Side-chain replacements in a minibinder against a 3-hydroxyacyl-[acyl-carrier-protein] dehydratase

The target was a 3-hydroxyacyl-[acyl-carrier-protein] dehydratase from Bdellovibrionota.

Target sequence: MIECHPPFDIDVIQKVLPHRYPFLLVDKVLEMDLHSHIHAVKNVTISDPVFQGHFPGNPVLPGVIIIEGLAQASAILGRLSFGGDGSSILLTEISQARFRRKVIPGDTLNYQVKIIKQRKEFFWFEGSAKVSGEVAAFVKFSAYMN

Starting sequence of the 87-residue binder: GSSSSLSNSEWVRLWVEYAAPAEDVEREYREARARGDRKRMRELIEEGLGIAEKAREAMGEESFRQLVLPWEKKHRRMREELEREEQ

The two are predicted to dock like this:
């Protein structure tokens, strides 16, 4: 029998998301309320391959990778809430993205994503990424379930 | 179903235990079909229908309808297609 209480570990995440290393960007789900919101975590380590190029000698996690982590957290929420029949969530628009601090190896990103609105197959999300309680990114984005 | 108020943890367990493996069966079937591996195709059909059989015993009707029935229909369709091709 599989025990599926939050926190969900990587075994559960890999059954829900098709993403794999090096593009699986969620390590754990700490809390989730179906149809509503998710709190997920990504540990940022020096071994992440993006740091080979971003930037040599000065590792900084790209803002677009933070956005992708938020999108993967939203996909976990969406697939578990609505996608039992194999439907997937496809990002359609990023309407706002704000980056307030650098994220570096050793940081733990806390993603908090909530569904703001749903109309038929379209979903609007707000997401934040925090490090040690400080906001590193805030993103508004939308998706389509197909 | 008599009740639709499963806890989040129970819903996720059913999703992970039944819906996820049913999706895996369909994906693996398409891969086996692409390479002409009929023995594997038959094994996957049996596996997928077996998931549905166990799921019907493990959950209420509403949960089954949402999480498993679409996959059961797909797996039955896969069986019909293979039988037709084998004549």

All structures and outcomes were computed rather than measured, each effect coming from a comparison of predicted interfaces.

The binder replacements N8->L/E17->I were predicted to impair binding severely relative to the starting design, the initial template. In the binder's first helix, N8 had hydrogen-bonded to the backbone of target M32 and lain against target L34, while E17 had no lasting contact. Leucine cannot form that side-chain bond, but the variant could not be placed reliably on the target, so the cause remained uncertain.

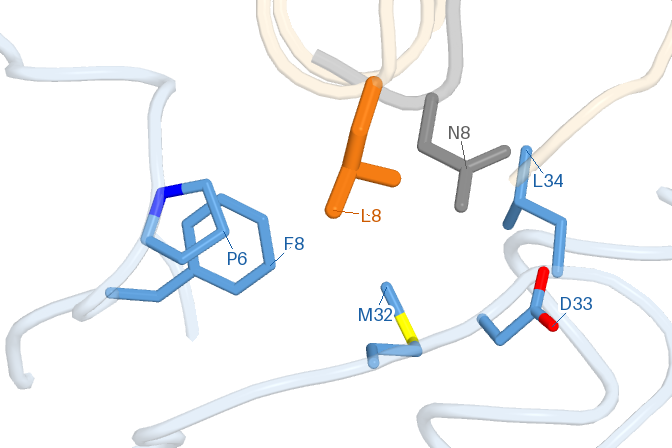
Binder N8->L near target M32, D33 and L34, with the old side chain gray, the new one orange and target residues blue. Only one of the repeated predictions is pictured each time, with dashes for its possible hydrogen bonds; only those that persist from model to model count as bonds in the text.

With V12->L/P70->S, the complex was expected to be far less stable. Binder V12 had rested on the hydrophobic target residues F8 and L80, and P70, in the binder's third helix, on target D85. No dependable arrangement emerged to show which replacement mattered.

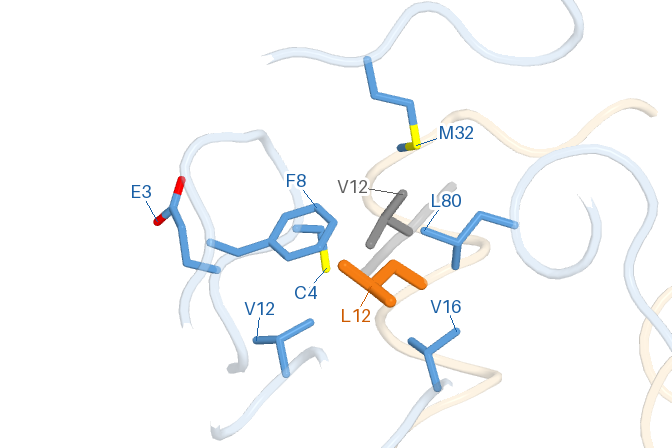
Binder V12->L near target F8, V12 and L80.

As a result of V12->A/W15->F, predicted affinity fell sharply. Binder W15 had touched target V16, R79, L80, G83 and G84 and hydrogen-bonded to the R79 backbone. Shrinking two neighboring hydrophobic side chains may have left target L80 poorly covered, although the new contacts could not be established.

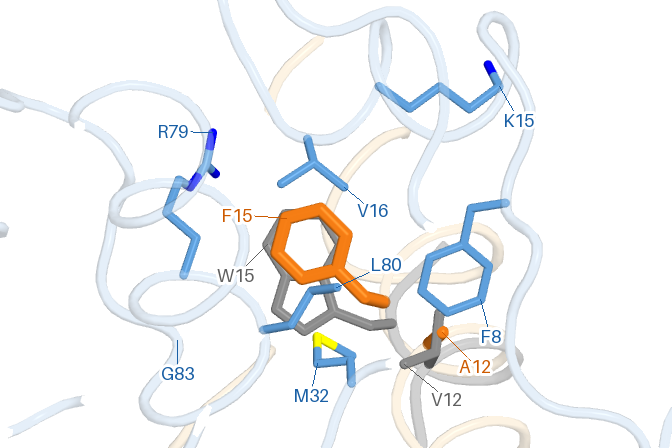
Binder V12->A/W15->F near target F8, V16, R79 and L80.

The N8->H/W11->M/V12->Y/E23->Y design was predicted to bind far less favorably than the template. Besides altering binder positions 8 and 12, it removed W11's hydrogen bond to the target L80 backbone and E23's salt bridge with target R79. Its placement was too uncertain to separate these effects.

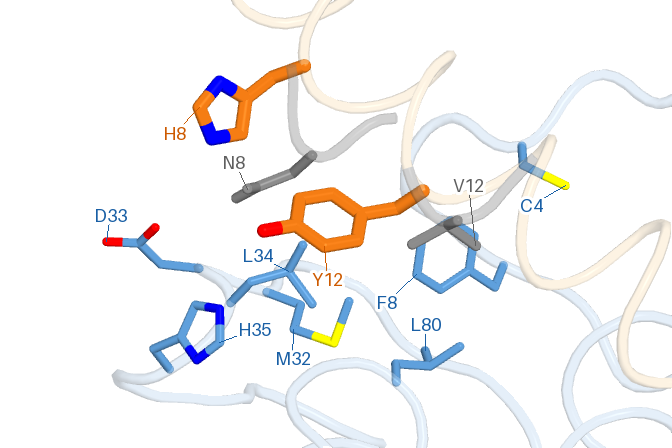
Binder N8->H/V12->Y, laid onto the template's pose, near target F8, M32 and L34.

W11->Y alone was predicted to impair binding greatly. The tryptophan had covered target L34 while donating a hydrogen bond to the target L80 backbone. Tyrosine is also an aromatic donor, but its hydroxyl sits elsewhere and perhaps could not serve the same role; no reliable complex was available to check this.

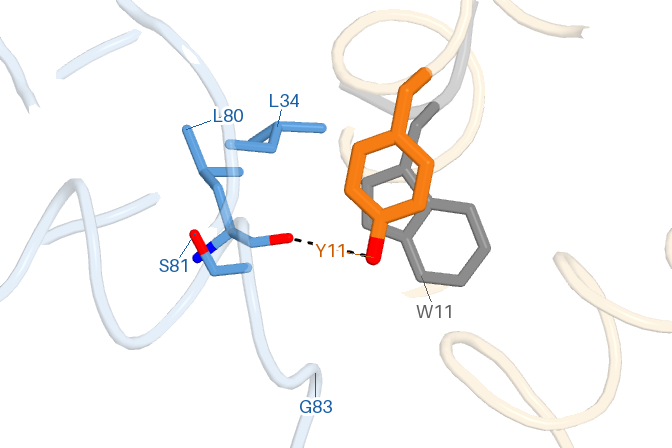
Binder W11->Y near target L34, L80 and S81.

Once the binder acquired S9->A/V12->K/V16->L/E23->I, the modelled complex was much less stable and had no well-defined geometry. Binder S9 had touched target H5, and binder V16 had met target I2, C4 and K15. A charged lysine facing hydrophobic target F8 and L80 was one plausible cause, and removal of the salt bridge to target R79 another.

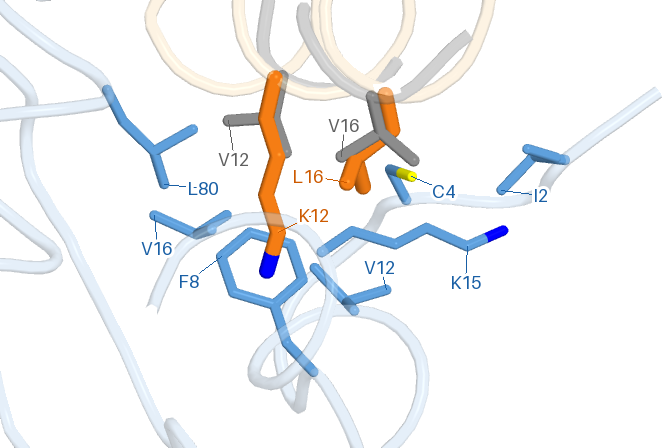
Binder V12->K/V16->L, laid onto the template's pose, near target I2, C4, F8 and L80.

With V12->L alone, computed affinity dropped steeply, and the binder again lacked a trustworthy placement. This replacement was thus sufficient for a large loss without P70->S. The space beside target F8 and L80 apparently suited compact, beta-branched valine better than the longer leucine.

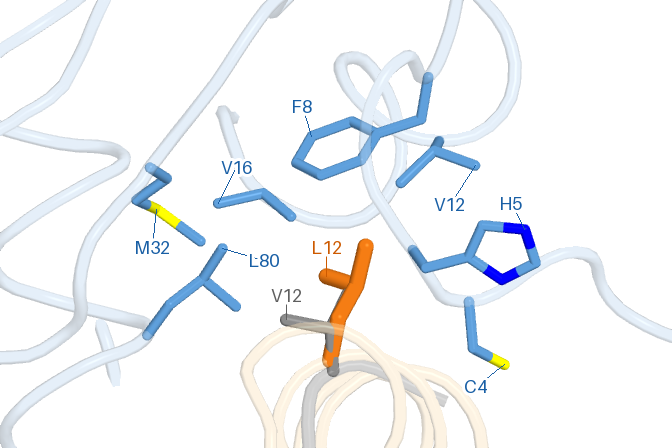
Binder V12->L near target C4, F8, M32 and L80.

The W11->R/D24->E design was predicted to bind more favorably than the template and became the new template. Binder R11 kept the contact with target L34 and hydrogen-bonded to the backbones of target S81 as well as L80. Arginine's long stem and multiple donors probably suited these carbonyls near a helix end. Binder position 24 had no persistent contact before or after, though neither replacement was tested alone.

The binder also shifted. Its W15 moved its hydrogen bond from the backbone of target R79 to that of target K15. Target G84 lost its contacts with binder W15 and W71 but met binder P70 and formed a backbone-to-backbone bond with binder Q66.

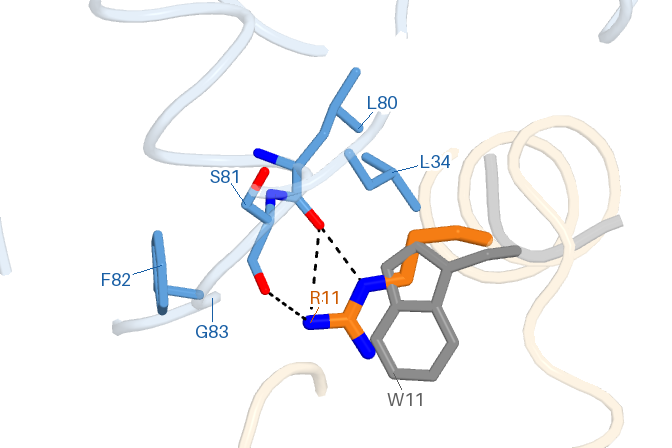
Binder W11->R near target L34, L80 and S81.

N8->A was predicted to improve binding and was carried forward. Asparagine's hydrogen bonds to the backbones of target M32 and L34 gave way to a nonpolar contact with M32, and binder V12 newly reached target V12. The small, helix-favoring alanine may have let the helix settle more snugly, outweighing the lost bonds.

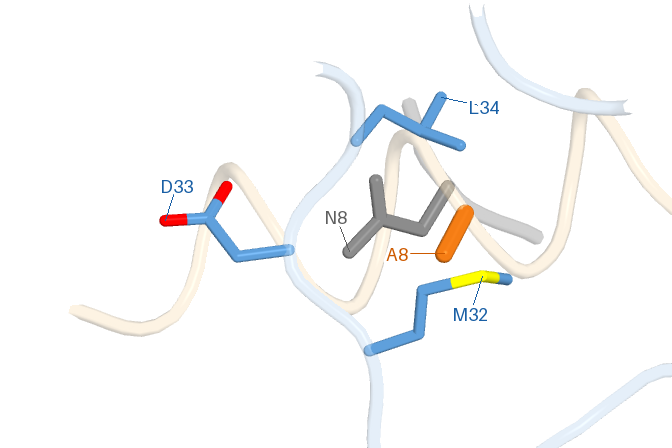
Binder N8->A near target M32, D33 and L34.

With V12->L on this template, the complex was expected to be less stable. Leucine met the same target residues as valine, namely C4, F8, V12 and L80. Binder A8 gained contact with target L34 while binder R13 lost target C4, suggesting that the extra bulk nudged the helix.

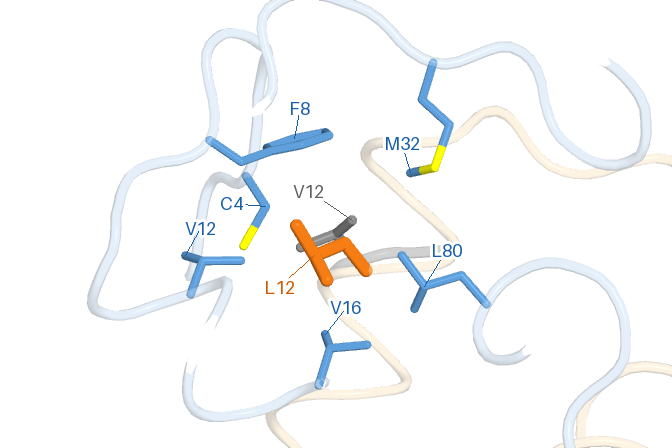
Binder V12->L near target C4, F8, V12 and L80.

As a result of S7->E/S9->I, predicted affinity decreased greatly. Binder S7 had only grazed target L34, whereas binder S9 had hydrogen-bonded to target H5. Isoleucine lacks the hydroxyl for that bond, a possible explanation that the poorly defined complex could not confirm.

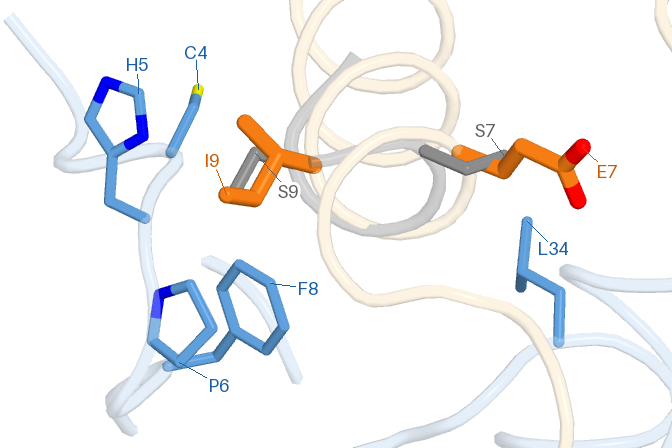
Binder S7->E/S9->I, laid onto the template's pose, near target H5, P6 and L34.

The S4->N design was computed to bind about as favorably as the template, which was retained. Serine had scarcely reached target D33, while asparagine lay against it and added a hydrogen bond involving the backbone. The extra contact near the binder's N-terminus brought no evident benefit.

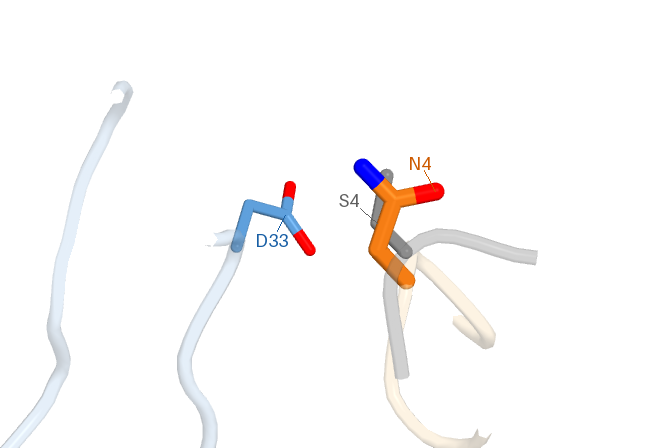
Binder S4->N beside target D33.

R11->Q/E23->D/P70->S/W71->H was predicted to impair binding. The shorter Q11 kept the bond to the target L80 backbone but lost that to target S81, and binder D23 did not maintain the salt bridge with target R79. Binder S70 and H71 still touched target D85, but position 70 lost target G84. Any of these losses could have contributed.

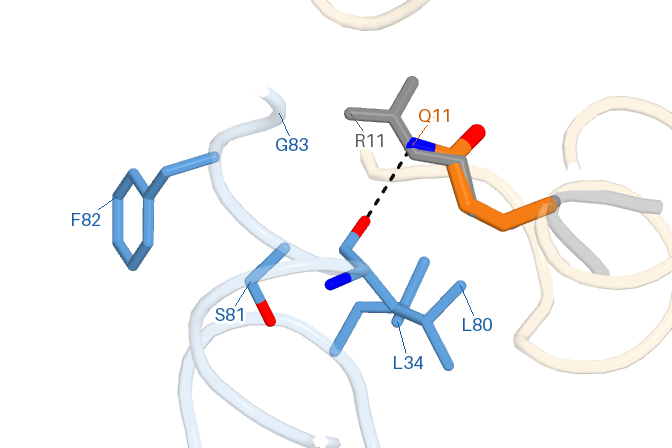
Binder R11->Q near target L34, L80 and S81.

When the binder acquired A8->S/V12->L/Q66->S/K74->R, the modelled complex became far less stable. Binder S8 gained a hydrogen bond to the target M32 backbone, and L12 kept valine's partners. However, binder S66 lost glutamine's contact with target F82 and the backbone bond to target G84, while binder R74 traded a salt bridge with target D85 for a bond to its backbone. Binder R11 also released target S81. These losses probably compounded the cost of leucine at position 12.

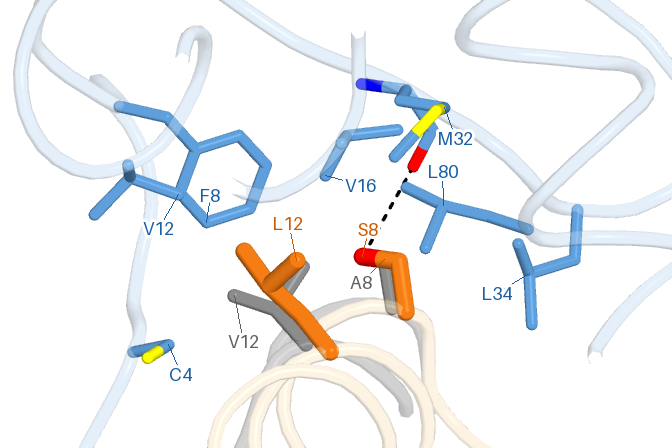
Binder A8->S/V12->L near target F8, M32, L34 and L80.

Following W15->F/A20->S/E23->D/W71->K, computed affinity increased, and this design became the template. Binder F15 stayed against target V16 and L80 but could not hydrogen-bond to the target K15 backbone; binder S20 now did so. That division of labor, or the retention of binder V12, might explain why phenylalanine fared better here than alongside V12->A.

Binder K71 added a bond to the target G84 backbone, and binder K74 exchanged its salt bridge with target D85 for hydrogen bonds to that residue's backbone and to target S87. Binder D23 gave up the salt bridge with target R79, which was evidently dispensable here. No single replacement could be credited with the gain.

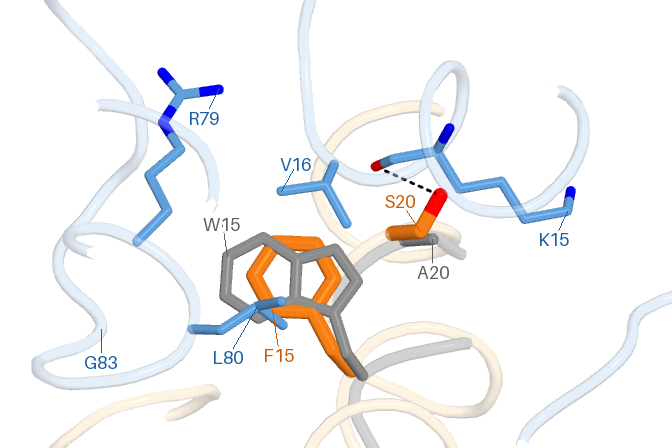
Binder W15->F/A20->S near target K15, V16 and L80.

The A8->D/R11->V/V12->T/R13->Q design was predicted to bind less favorably than the template. Binder D8 bonded to the target L34 backbone but brought a negative charge close to target D33. Binder V11 lost the bonds to target L80 and S81, and the more polar T12 lost target F8 and V12, while binder Q13 still touched target C4. Charge repulsion, missing bonds and thinner packing were all plausible causes.

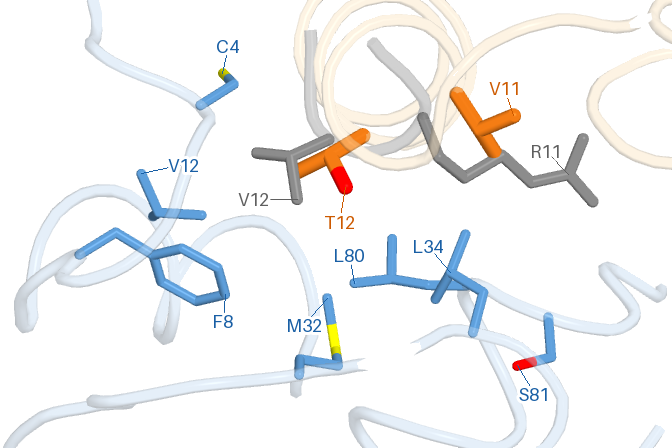
Binder R11->V/V12->T near target F8, L34, L80 and S81.

R11->K/F15->L was predicted to impair binding severely. Lysine preserved the charge and the bond to the target L80 backbone but missed target S81. Leucine touched target K15 and V16 but not L80, and binder S20 and S4 lost their bonds to target K15 and D33, respectively. Conserving charge and hydrophobicity was apparently not enough.

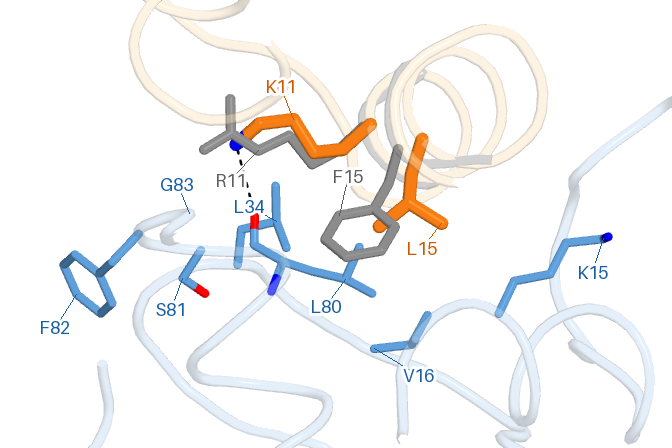
Binder R11->K/F15->L near target K15, V16, L80 and S81.

With S4->N/R11->A/S20->T/K74->L, the complex was expected to be less stable. Binder N4 and T20 preserved the hydrogen bonds to target D33 and K15. In contrast, binder A11 retained only target L34, and binder L74 no longer engaged target D85 or S87. Removal of the two long hydrogen-bond donors was the likelier cause.

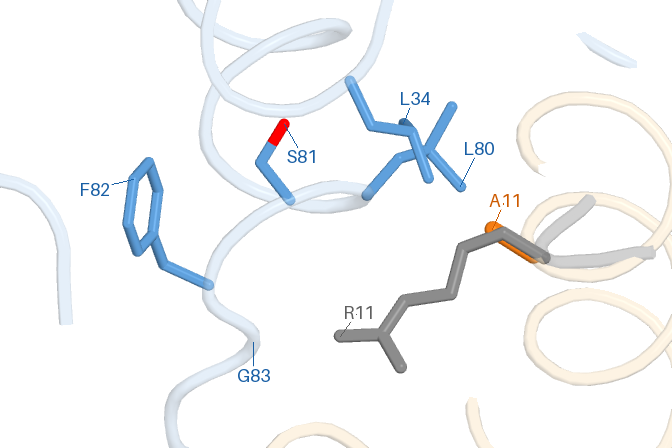
Binder R11->A near target L34, L80 and S81.

The best design overall carried N8->A/W11->R/W15->F/A20->S/E23->D/D24->E/W71->K. It was predicted to bind far better than the starting design, with a confidently modelled interface.

Final sequence: GSSSSLSASERVRLFVEYASPADEVEREYREARARGDRKRMRELIEEGLGIAEKAREAMGEESFRQLVLPKEKKHRRMREELEREEQ

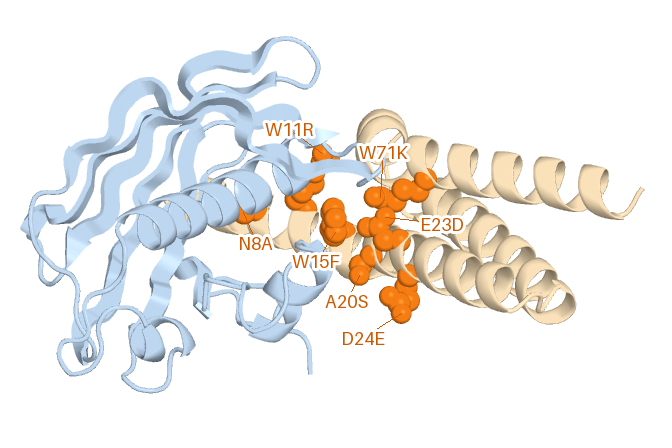
The whole final complex, with the target pale blue, the binder pale orange and side chains that differ from the start as orange spheres.

The predictions favored a binder whose first helix fitted closely against the hydrophobic surface around target F8, V16, M32, L34 and L80. This meant a small alanine at binder position 8, valine at 12 and an aromatic ring at 15, with phenylalanine accompanied by a hydroxyl at 20 to bond to the target K15 backbone. They also favored hydrogen bonds to other parts of the target backbone, from arginine at binder position 11 to target L80 and S81, and from binder Q66, K71 and K74 in the third helix to the target loop at G84 and D85. Binder S9 bonded to target H5, and binder P70 lay against that same loop.

The predictions disfavored leucine at binder position 12 and tyrosine at 11, each tested alone. Combined replacements argued less directly against other departures from valine at 12, shorter side chains at 11, leucine at 15, an acid at 8 beside target D33, and nonpolar residues at 9 or 74.